Interviewer: The target is the Type I restriction modification DNA specificity domain-containing protein from Flavobacterium.

Target sequence: MPNFIVKTHQKDTIYLGNQIFILNKGINSGKPQKEPFTNSYVIIFSSEEDAEMMYWLAYSLWQMRFWHQHLIGSVIPFIRIKCFQTEFDHKVTKMLSDFEQHKKDIHAIKELEQQKQHLETNIKLINELKKCILFRYCH

Starting antibody Fv, with heavy (HC) and light (LC) chains each numbered sequentially: VH: EVTLKESGPALVKPTQTLTLTCTFSGFSLSTSKTGVGWIRQPPGKALEWLANINSKDKKYYNPSLKNRLTISKDTSKNQVVLTMTNMDPVDTATYYCARQKYYFLDVWGQGTMVTVSS VL: DIQMTQSPSSLSASVGDRVTITCLASEDIDNDLAWYQQKPGKAPKLLIYAAKLLLSGVPSRFSGSGSGTDYTLTISSLQPEDFATYYCQQDHKGLMTFGGGTKVEIK

Predicted structure:
Amino acid sequence: MPNFIVKTHQKDTIYLGNQIFILNKGINSGKPQKEPFTNSYVIIFSSEEDAEMMYWLAYSLWQMRFWHQHLIGSVIPFIRIKCFQTEFDHKVTKMLSDFEQHKKDIHAIKELEQQKQHLETNIKLINELKKCILFRYCH
Amino acid sequence: EVTLKESGPALVKPTQTLTLTCTFSGFSLSTSKTGVGWIRQPPGKALEWLANINSKDKKYYNPSLKNRLTISKDTSKNQVVLTMTNMDPVDTATYYCARQKYYFLDVWGQGTMVTVSS
Amino acid sequence: DIQMTQSPSSLSASVGDRVTITCLASEDIDNDLAWYQQKPGKAPKLLIYAAKLLLSGVPSRFSGSGSGTDYTLTISSLQPEDFATYYCQQDHKGLMTFGGGTKVEIK
Repeated sequence: MPNFIVKTHQKDTIYLGNQIFILNKGINSGKPQKEPFTNSYVIIFSSEEDAEMMYWLAYSLWQMRFWHQHLIGSVIPFIRIKCFQTEFDHKVTKMLSDFEQHKKDIHAIKELEQQKQHLETNIKLINELKKCILFRYCH
Repeated sequence: EVTLKESGPALVKPTQTLTLTCTFSGFSLSTSKTGVGWIRQPPGKALEWLANINSKDKKYYNPSLKNRLTISKDTSKNQVVLTMTNMDPVDTATYYCARQKYYFLDVWGQGTMVTVSS
Repeated sequence: DIQMTQSPSSLSASVGDRVTITCLASEDIDNDLAWYQQKPGKAPKLLIYAAKLLLSGVPSRFSGSGSGTDYTLTISSLQPEDFATYYCQQDHKGLMTFGGGTKVEIK
């Protein structure tokens, strides 16, 4: 069972260990990121392997809109830290009960994410070329 | 590699002011909430925290010693300086500097022994 | 400020023994606790941070547990190199305090 600690992230904090960050406000609450950002929880792990495994678990939960059922708040939806801790613990336990399937799924998701990023980069390059060709019409 | 080294006098007379310098490498105090702290240990006794300074120049002092302590940093030299006034023989100890990340001291200097006597 | 009461102050144990050291904080510190090992003539060395997270390179026989005000360091099978003094430390509100230390001696 991986050990981890969940805290509210405070700006500019440098943590010991290995971290992932979880957005805690807005419709995208539960979205993980490897770099710090505002309005997030930090999850701290003792090993990089655990952080990587848990990143992809968190990504899967967010991508499938798992956290939408747990959003509260009248104007800006959010997830309370205690709700996040409880539900994430449950999902970690379930993941460990079918670990070989989880490894296969994470491998597949990593490959798809890499392809998505390559395609996004190509789209950005195409748009930049289009802007270069059309620049003369703006000035 | 992160390293820290304490430097300063080995012998100080009572009532004098002690100035200790922590020179470090492998990290910077200019861009993050990383900090440097000072801890002392009298011979055969427990560790005692003295002061911390972080990259935002936020300073924290042990309340029982706050009127005697000043901490400052020189980010261009990768140095942190601790000044302790009105030294007394009970202040005889090994003085350490250490890097603070989050709430913890992950890398320590080797320490420097300071003896306070006439 | 937050006081740390560490117990026992010393203990004697044999190689292979399970050793348990406790720290009691005067108020809730929300897992903002570290454990350090110090051998004679050496600087302290961080073992465990955030109450239960093992620093890279620290043997798995070391573990931390607890929450709130009560925290425990456990060495599951004491080794010859583990005879040292151990300290807990908190920094929950920016005023760092250490426990009094626990000296682990060979029996």

Designer: All structures and outcomes here come from a prediction model and its scoring of the interface, and none is confirmed by experiment.

Interviewer: What does HC K33→R, in CDR-H1, do?

Designer: It is inferior by the score to the starting design, which remains the template, meaning the best design so far. The lysine hydrogen bonds to the backbone of target K11 and rests against target D12 and T13. With arginine, the model cannot place the antibody reliably. The charge is preserved, so the broader tip of arginine may simply fit this loop less well.

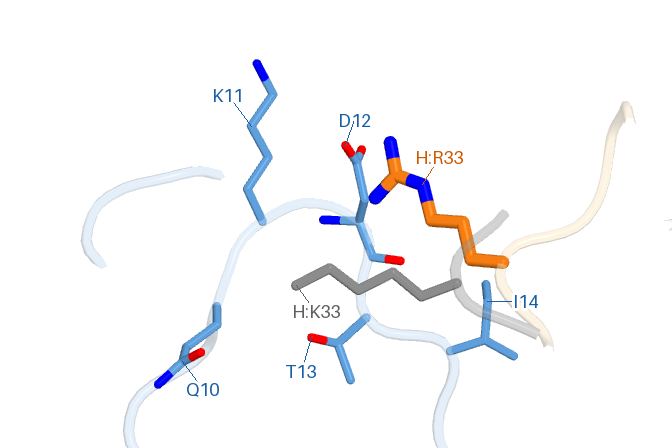
HC K33→R laid onto the earlier pose near target K11, D12 and T13, with the old side chain gray, the new one orange and target residues blue. Only one of the repeated predictions is pictured each time, with dashes for its possible hydrogen bonds; the text goes by what most predictions agree on, which may be fewer bonds.

Interviewer: How about LC Y49→T, in the framework?

Designer: By the score, this variant is also inferior, and the template stands. The tyrosine lies against target L16, whereas the threonine variant has no dependable pose. A short, branched side chain probably cannot cover the leucine as an aromatic ring does.

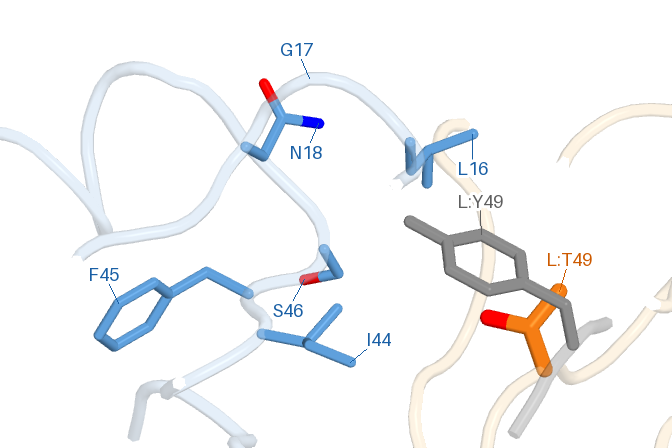
LC Y49→T, shown with target L16, G17 and I44.

Interviewer: What happens with HC Y102→W, in CDR-H3?

Designer: It is far superior by the score and becomes the template. Tyrosine touches target T13 and Y15. Tryptophan keeps the Y15 contact and reaches target K7 and I44, both in strands, while its backbone hydrogen bonds to that of target I14. In this setting, the larger ring plausibly helps by spanning the loop and the strands.

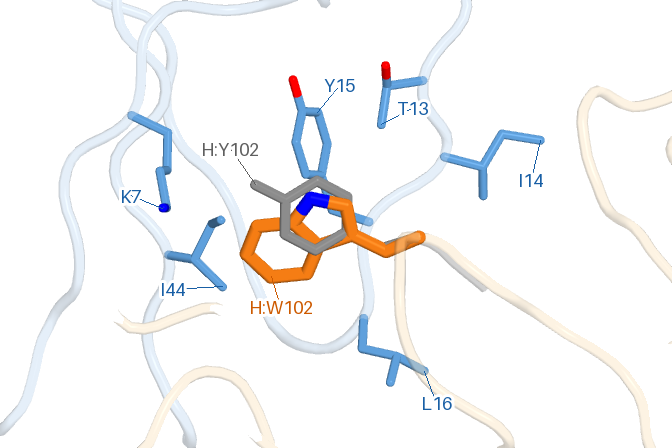
HC Y102→W among target K7, T13, I14, Y15 and I44.

Interviewer: Suppose HC Y60→R in CDR-H2 comes together with HC K101→I in CDR-H3.

Designer: The pair is superior by the score, and both substitutions enter the template. Neither residue at HC 60 makes a lasting contact with the target. At HC 101, lysine meets target I14 and L16, and isoleucine adds Y15 between them. HC S32 also comes to rest on target I14. A nonpolar side chain seems a natural match for this hydrophobic stretch, but no variant separates the two substitutions, so neither can take the credit alone.

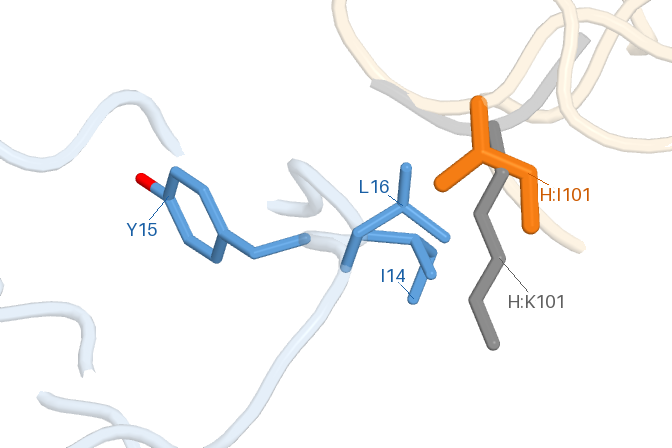
HC K101→I beside target I14, Y15 and L16.

Interviewer: And putting tyrosine back on this template, with HC W102→Y?

Designer: The score is about level, so the template keeps tryptophan. Tyrosine gives up target K7 and I44 and sits against T13 and Y15. Elsewhere, LC L55 gains a contact with target L16 as HC F104 loses one, and LC Y49 loses a hydrogen bond to the backbone of target G17. Tryptophan's large earlier advantage therefore seems to depend on context. With HC R60 and I101 present, either ring may suffice.

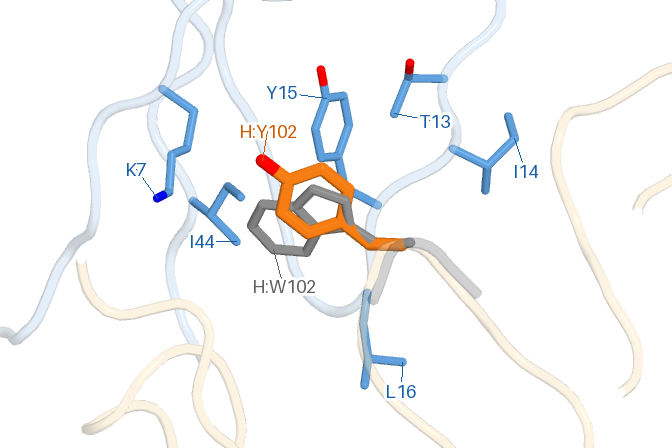
HC W102→Y with target K7, T13, Y15 and I44.

Interviewer: What about HC W102→R combined with LC D30→I, in CDR-L1?

Designer: That variant is far inferior by the score and is set aside. In the template, both positions engage target K7: the tryptophan lies against it, and the aspartate makes a salt bridge and a backbone hydrogen bond. The variant yields no trustworthy pose. Removing a negative charge while adding a positive one near that lysine is plausibly unfavorable, as is losing the ring beside target Y15, but these effects cannot be told apart.

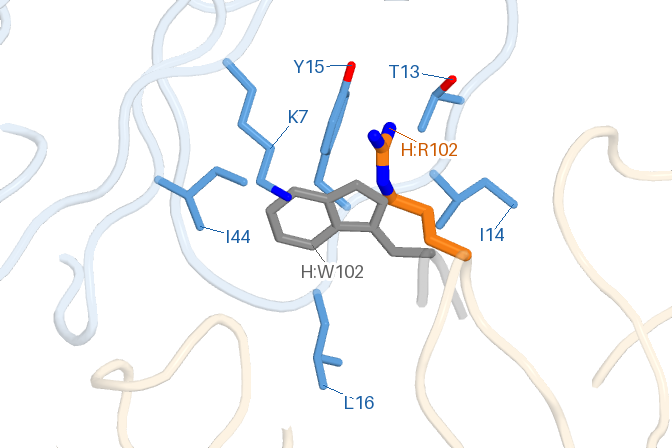
HC W102→R, drawn with target K7, Y15 and I44.

Interviewer: How does LC Y49→W fare?

Designer: The score rates it far inferior, and tyrosine stays. In this template, LC Y49 contacts target L16 and G17 and hydrogen bonds to the G17 backbone. With tryptophan, the placement of the antibody becomes uncertain. Since the smaller threonine is also inferior, I infer that the site favors tyrosine's particular shape, a single ring with a hydroxyl at its far end.

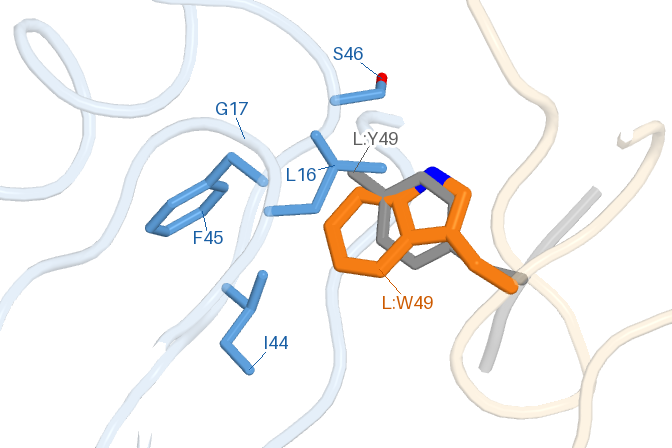
LC Y49→W near target L16, G17 and I44.

Interviewer: And LC Y49→W alongside LC L54→W, in CDR-L2?

Designer: Again the result is far inferior by the score, leaving the template unchanged. LC L54 uses its backbone to hydrogen bond with target S46, and there is no reliable pose to show what becomes of that bond. LC Y49→W causes a large drop by itself, so this variant says little about LC 54, except that tryptophan there does not rescue it.

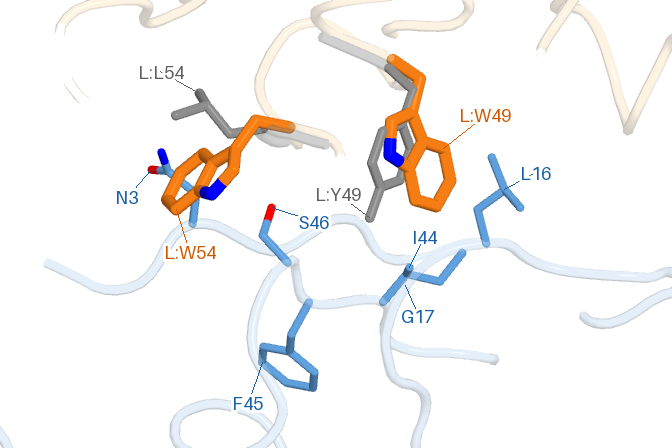
LC Y49→W and LC L54→W with target L16, G17 and S46.

Interviewer: What comes of LC L53→E, also in CDR-L2?

Designer: It is far inferior by the score and is not kept. The leucine nestles against target N3, I5 and I44, while the glutamate variant settles into no convincing arrangement. The two isoleucines offer a hydrophobic strand surface, where a carboxylate would probably shed water without finding a compensating partner.

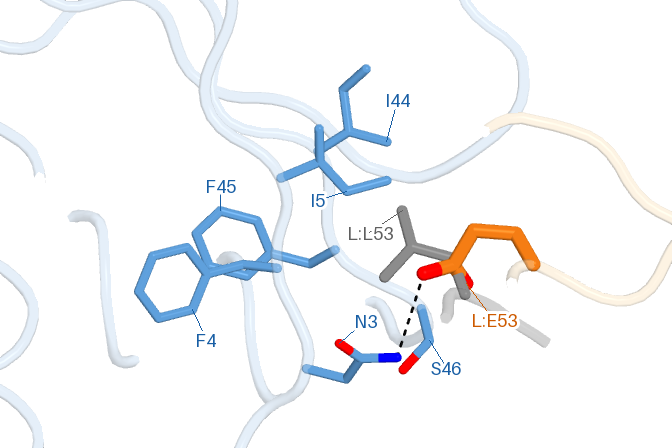
LC L53→E beside target N3, I5 and I44.

Interviewer: Over in CDR-H1, what does HC S32→V do?

Designer: It roughly ties with the template by the score, so serine remains. Both side chains touch target I14. Valine is more hydrophobic, but it reaches no additional target residue, and making this contact less polar brings no evident benefit.

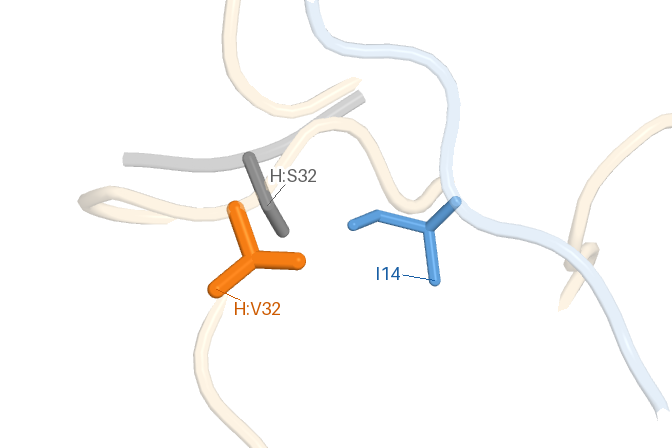
HC S32→V next to target I14.

Interviewer: And HC F104→S, in CDR-H3?

Designer: The score hardly moves, and the template keeps phenylalanine. Its ring leans on target L16, which serine only grazes. Meanwhile, HC W102 gains target T13, and LC K52 loses target N3. The ring may be dispensable because other residues, including HC I101 and LC Y49, also cover L16.

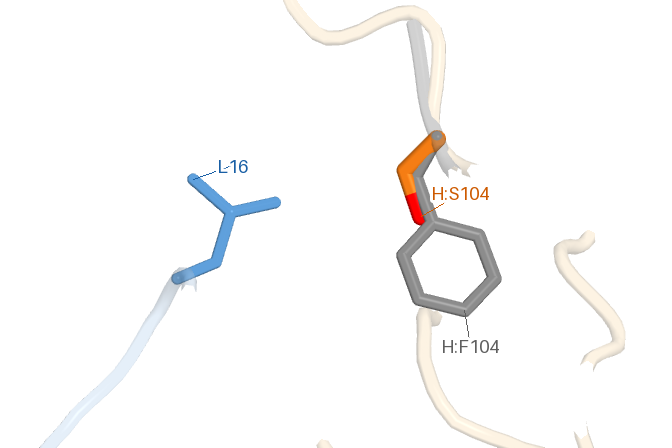
HC F104→S next to target L16.

Interviewer: What about its neighbor, HC Y103→K?

Designer: This one is superior by the score and becomes the template. Neither tyrosine nor lysine holds a consistent contact with the target. The adjacent HC W102 gains target T13, which could reflect a shift in the loop. However, the same contact appears with HC F104→S without any benefit, so the contacts do not explain the gain.

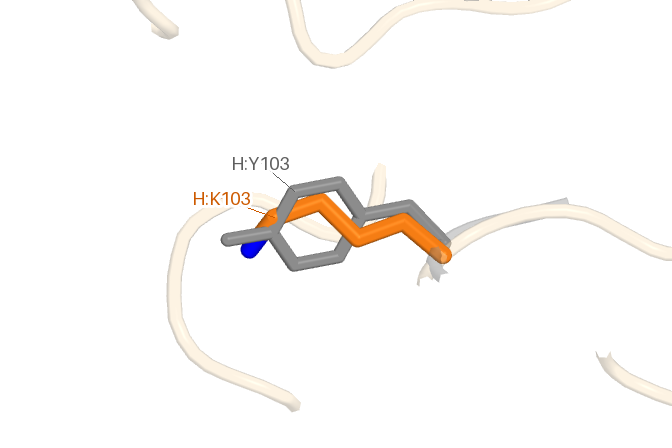
HC Y103→K, with no target residue close enough to be drawn.

Interviewer: How do LC K52→L and LC L53→A behave together in CDR-L2?

Designer: They are about even with the template by the score, and neither is carried forward. LC K52 touches target N3 and I5 and hydrogen bonds to the F4 backbone. Leucine lacks that bond but contacts target N3, F4, I5 and F45. At LC 53, leucine covers target N3, F4, I5 and I44, whereas alanine only brushes N18, I44, F45 and S46.

The changes spread, too. LC Y49 gains contacts with target G17 and I44 and a hydrogen bond to the L16 backbone. HC S32 loses target I14, HC W102 loses its backbone bond to that residue, and HC F104 loses target L16. These gains and losses may roughly cancel.

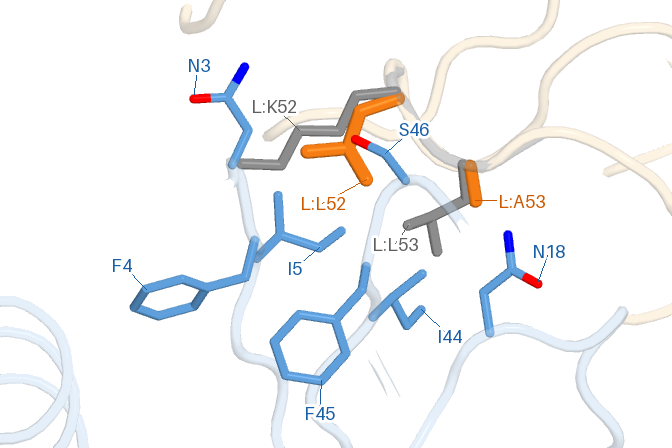
LC K52→L and LC L53→A, with the old binder laid onto the new pose, near target N3, F4, I5, I44 and F45.

Interviewer: What is the effect of HC W102→F?

Designer: By the score it is comparable, and tryptophan stays. Phenylalanine retains target K7, T13 and Y15 but loses I44 and the backbone bond with I14. HC K33 gains target T13, while the hydrogen bonds from LC K52 to target F4 and from LC L54 to target S46 disappear. As with the return to tyrosine, a smaller aromatic ring appears sufficient once the other heavy chain substitutions are present.

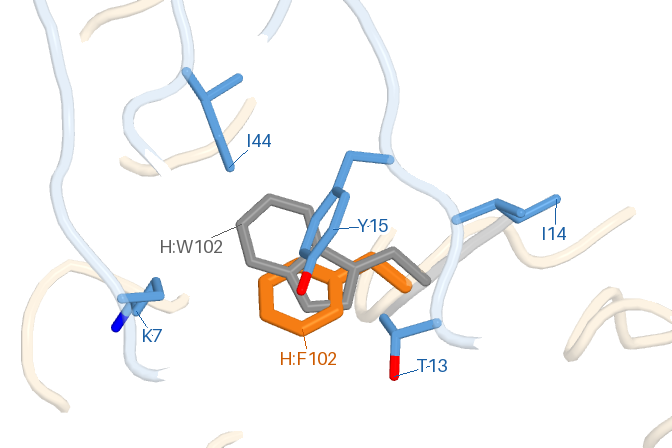
HC W102→F among target K7, T13, I14, Y15 and I44.

Interviewer: Which design ranks best overall?

Designer: The template carrying HC Y60→R, K101→I, Y102→W and Y103→K, with the light chain unchanged. It is far superior to the start by the score, and its interface is predicted with confidence.

Its sequence: VH: EVTLKESGPALVKPTQTLTLTCTFSGFSLSTSKTGVGWIRQPPGKALEWLANINSKDKKRYNPSLKNRLTISKDTSKNQVVLTMTNMDPVDTATYYCARQIWKFLDVWGQGTMVTVSS VL: DIQMTQSPSSLSASVGDRVTITCLASEDIDNDLAWYQQKPGKAPKLLIYAAKLLLSGVPSRFSGSGSGTDYTLTISSLQPEDFATYYCQQDHKGLMTFGGGTKVEIK

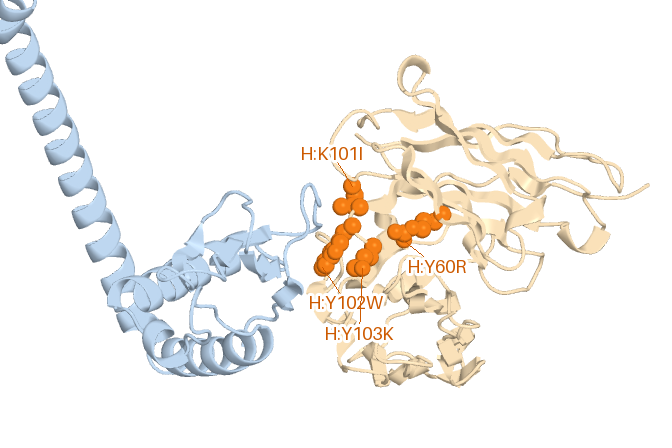
The whole final complex, with the target pale blue, the binder pale orange and the side chains that differ from the start as orange spheres.

Interviewer: So what does this target want from a binder?

Designer: The predictions favor hydrophobic cover for target I14, Y15 and L16 and for the strand residues I5 and I44. That means an aromatic ring at HC 102, where tryptophan leads in the starting context, and tyrosine at LC 49. It also means a nonpolar residue at LC 53, with alanine tolerated alongside leucine at LC 52. Isoleucine at HC 101 is favored as a pair with HC R60, and lysine at HC 103 is favored for unclear reasons.

Polar contacts surround this core in the best model. LC D30 and D32 form salt bridges with target K7, HC K56 pairs with target D12, and HC K33 hydrogen bonds to the backbone of target K11 and D12. HC 32 and HC 104 look more forgiving, accepting valine and serine respectively.

The predictions disfavor glutamate at LC 53, threonine or tryptophan at LC 49, arginine at HC 33, and arginine at HC 102 combined with loss of the LC 30 aspartate beside target K7.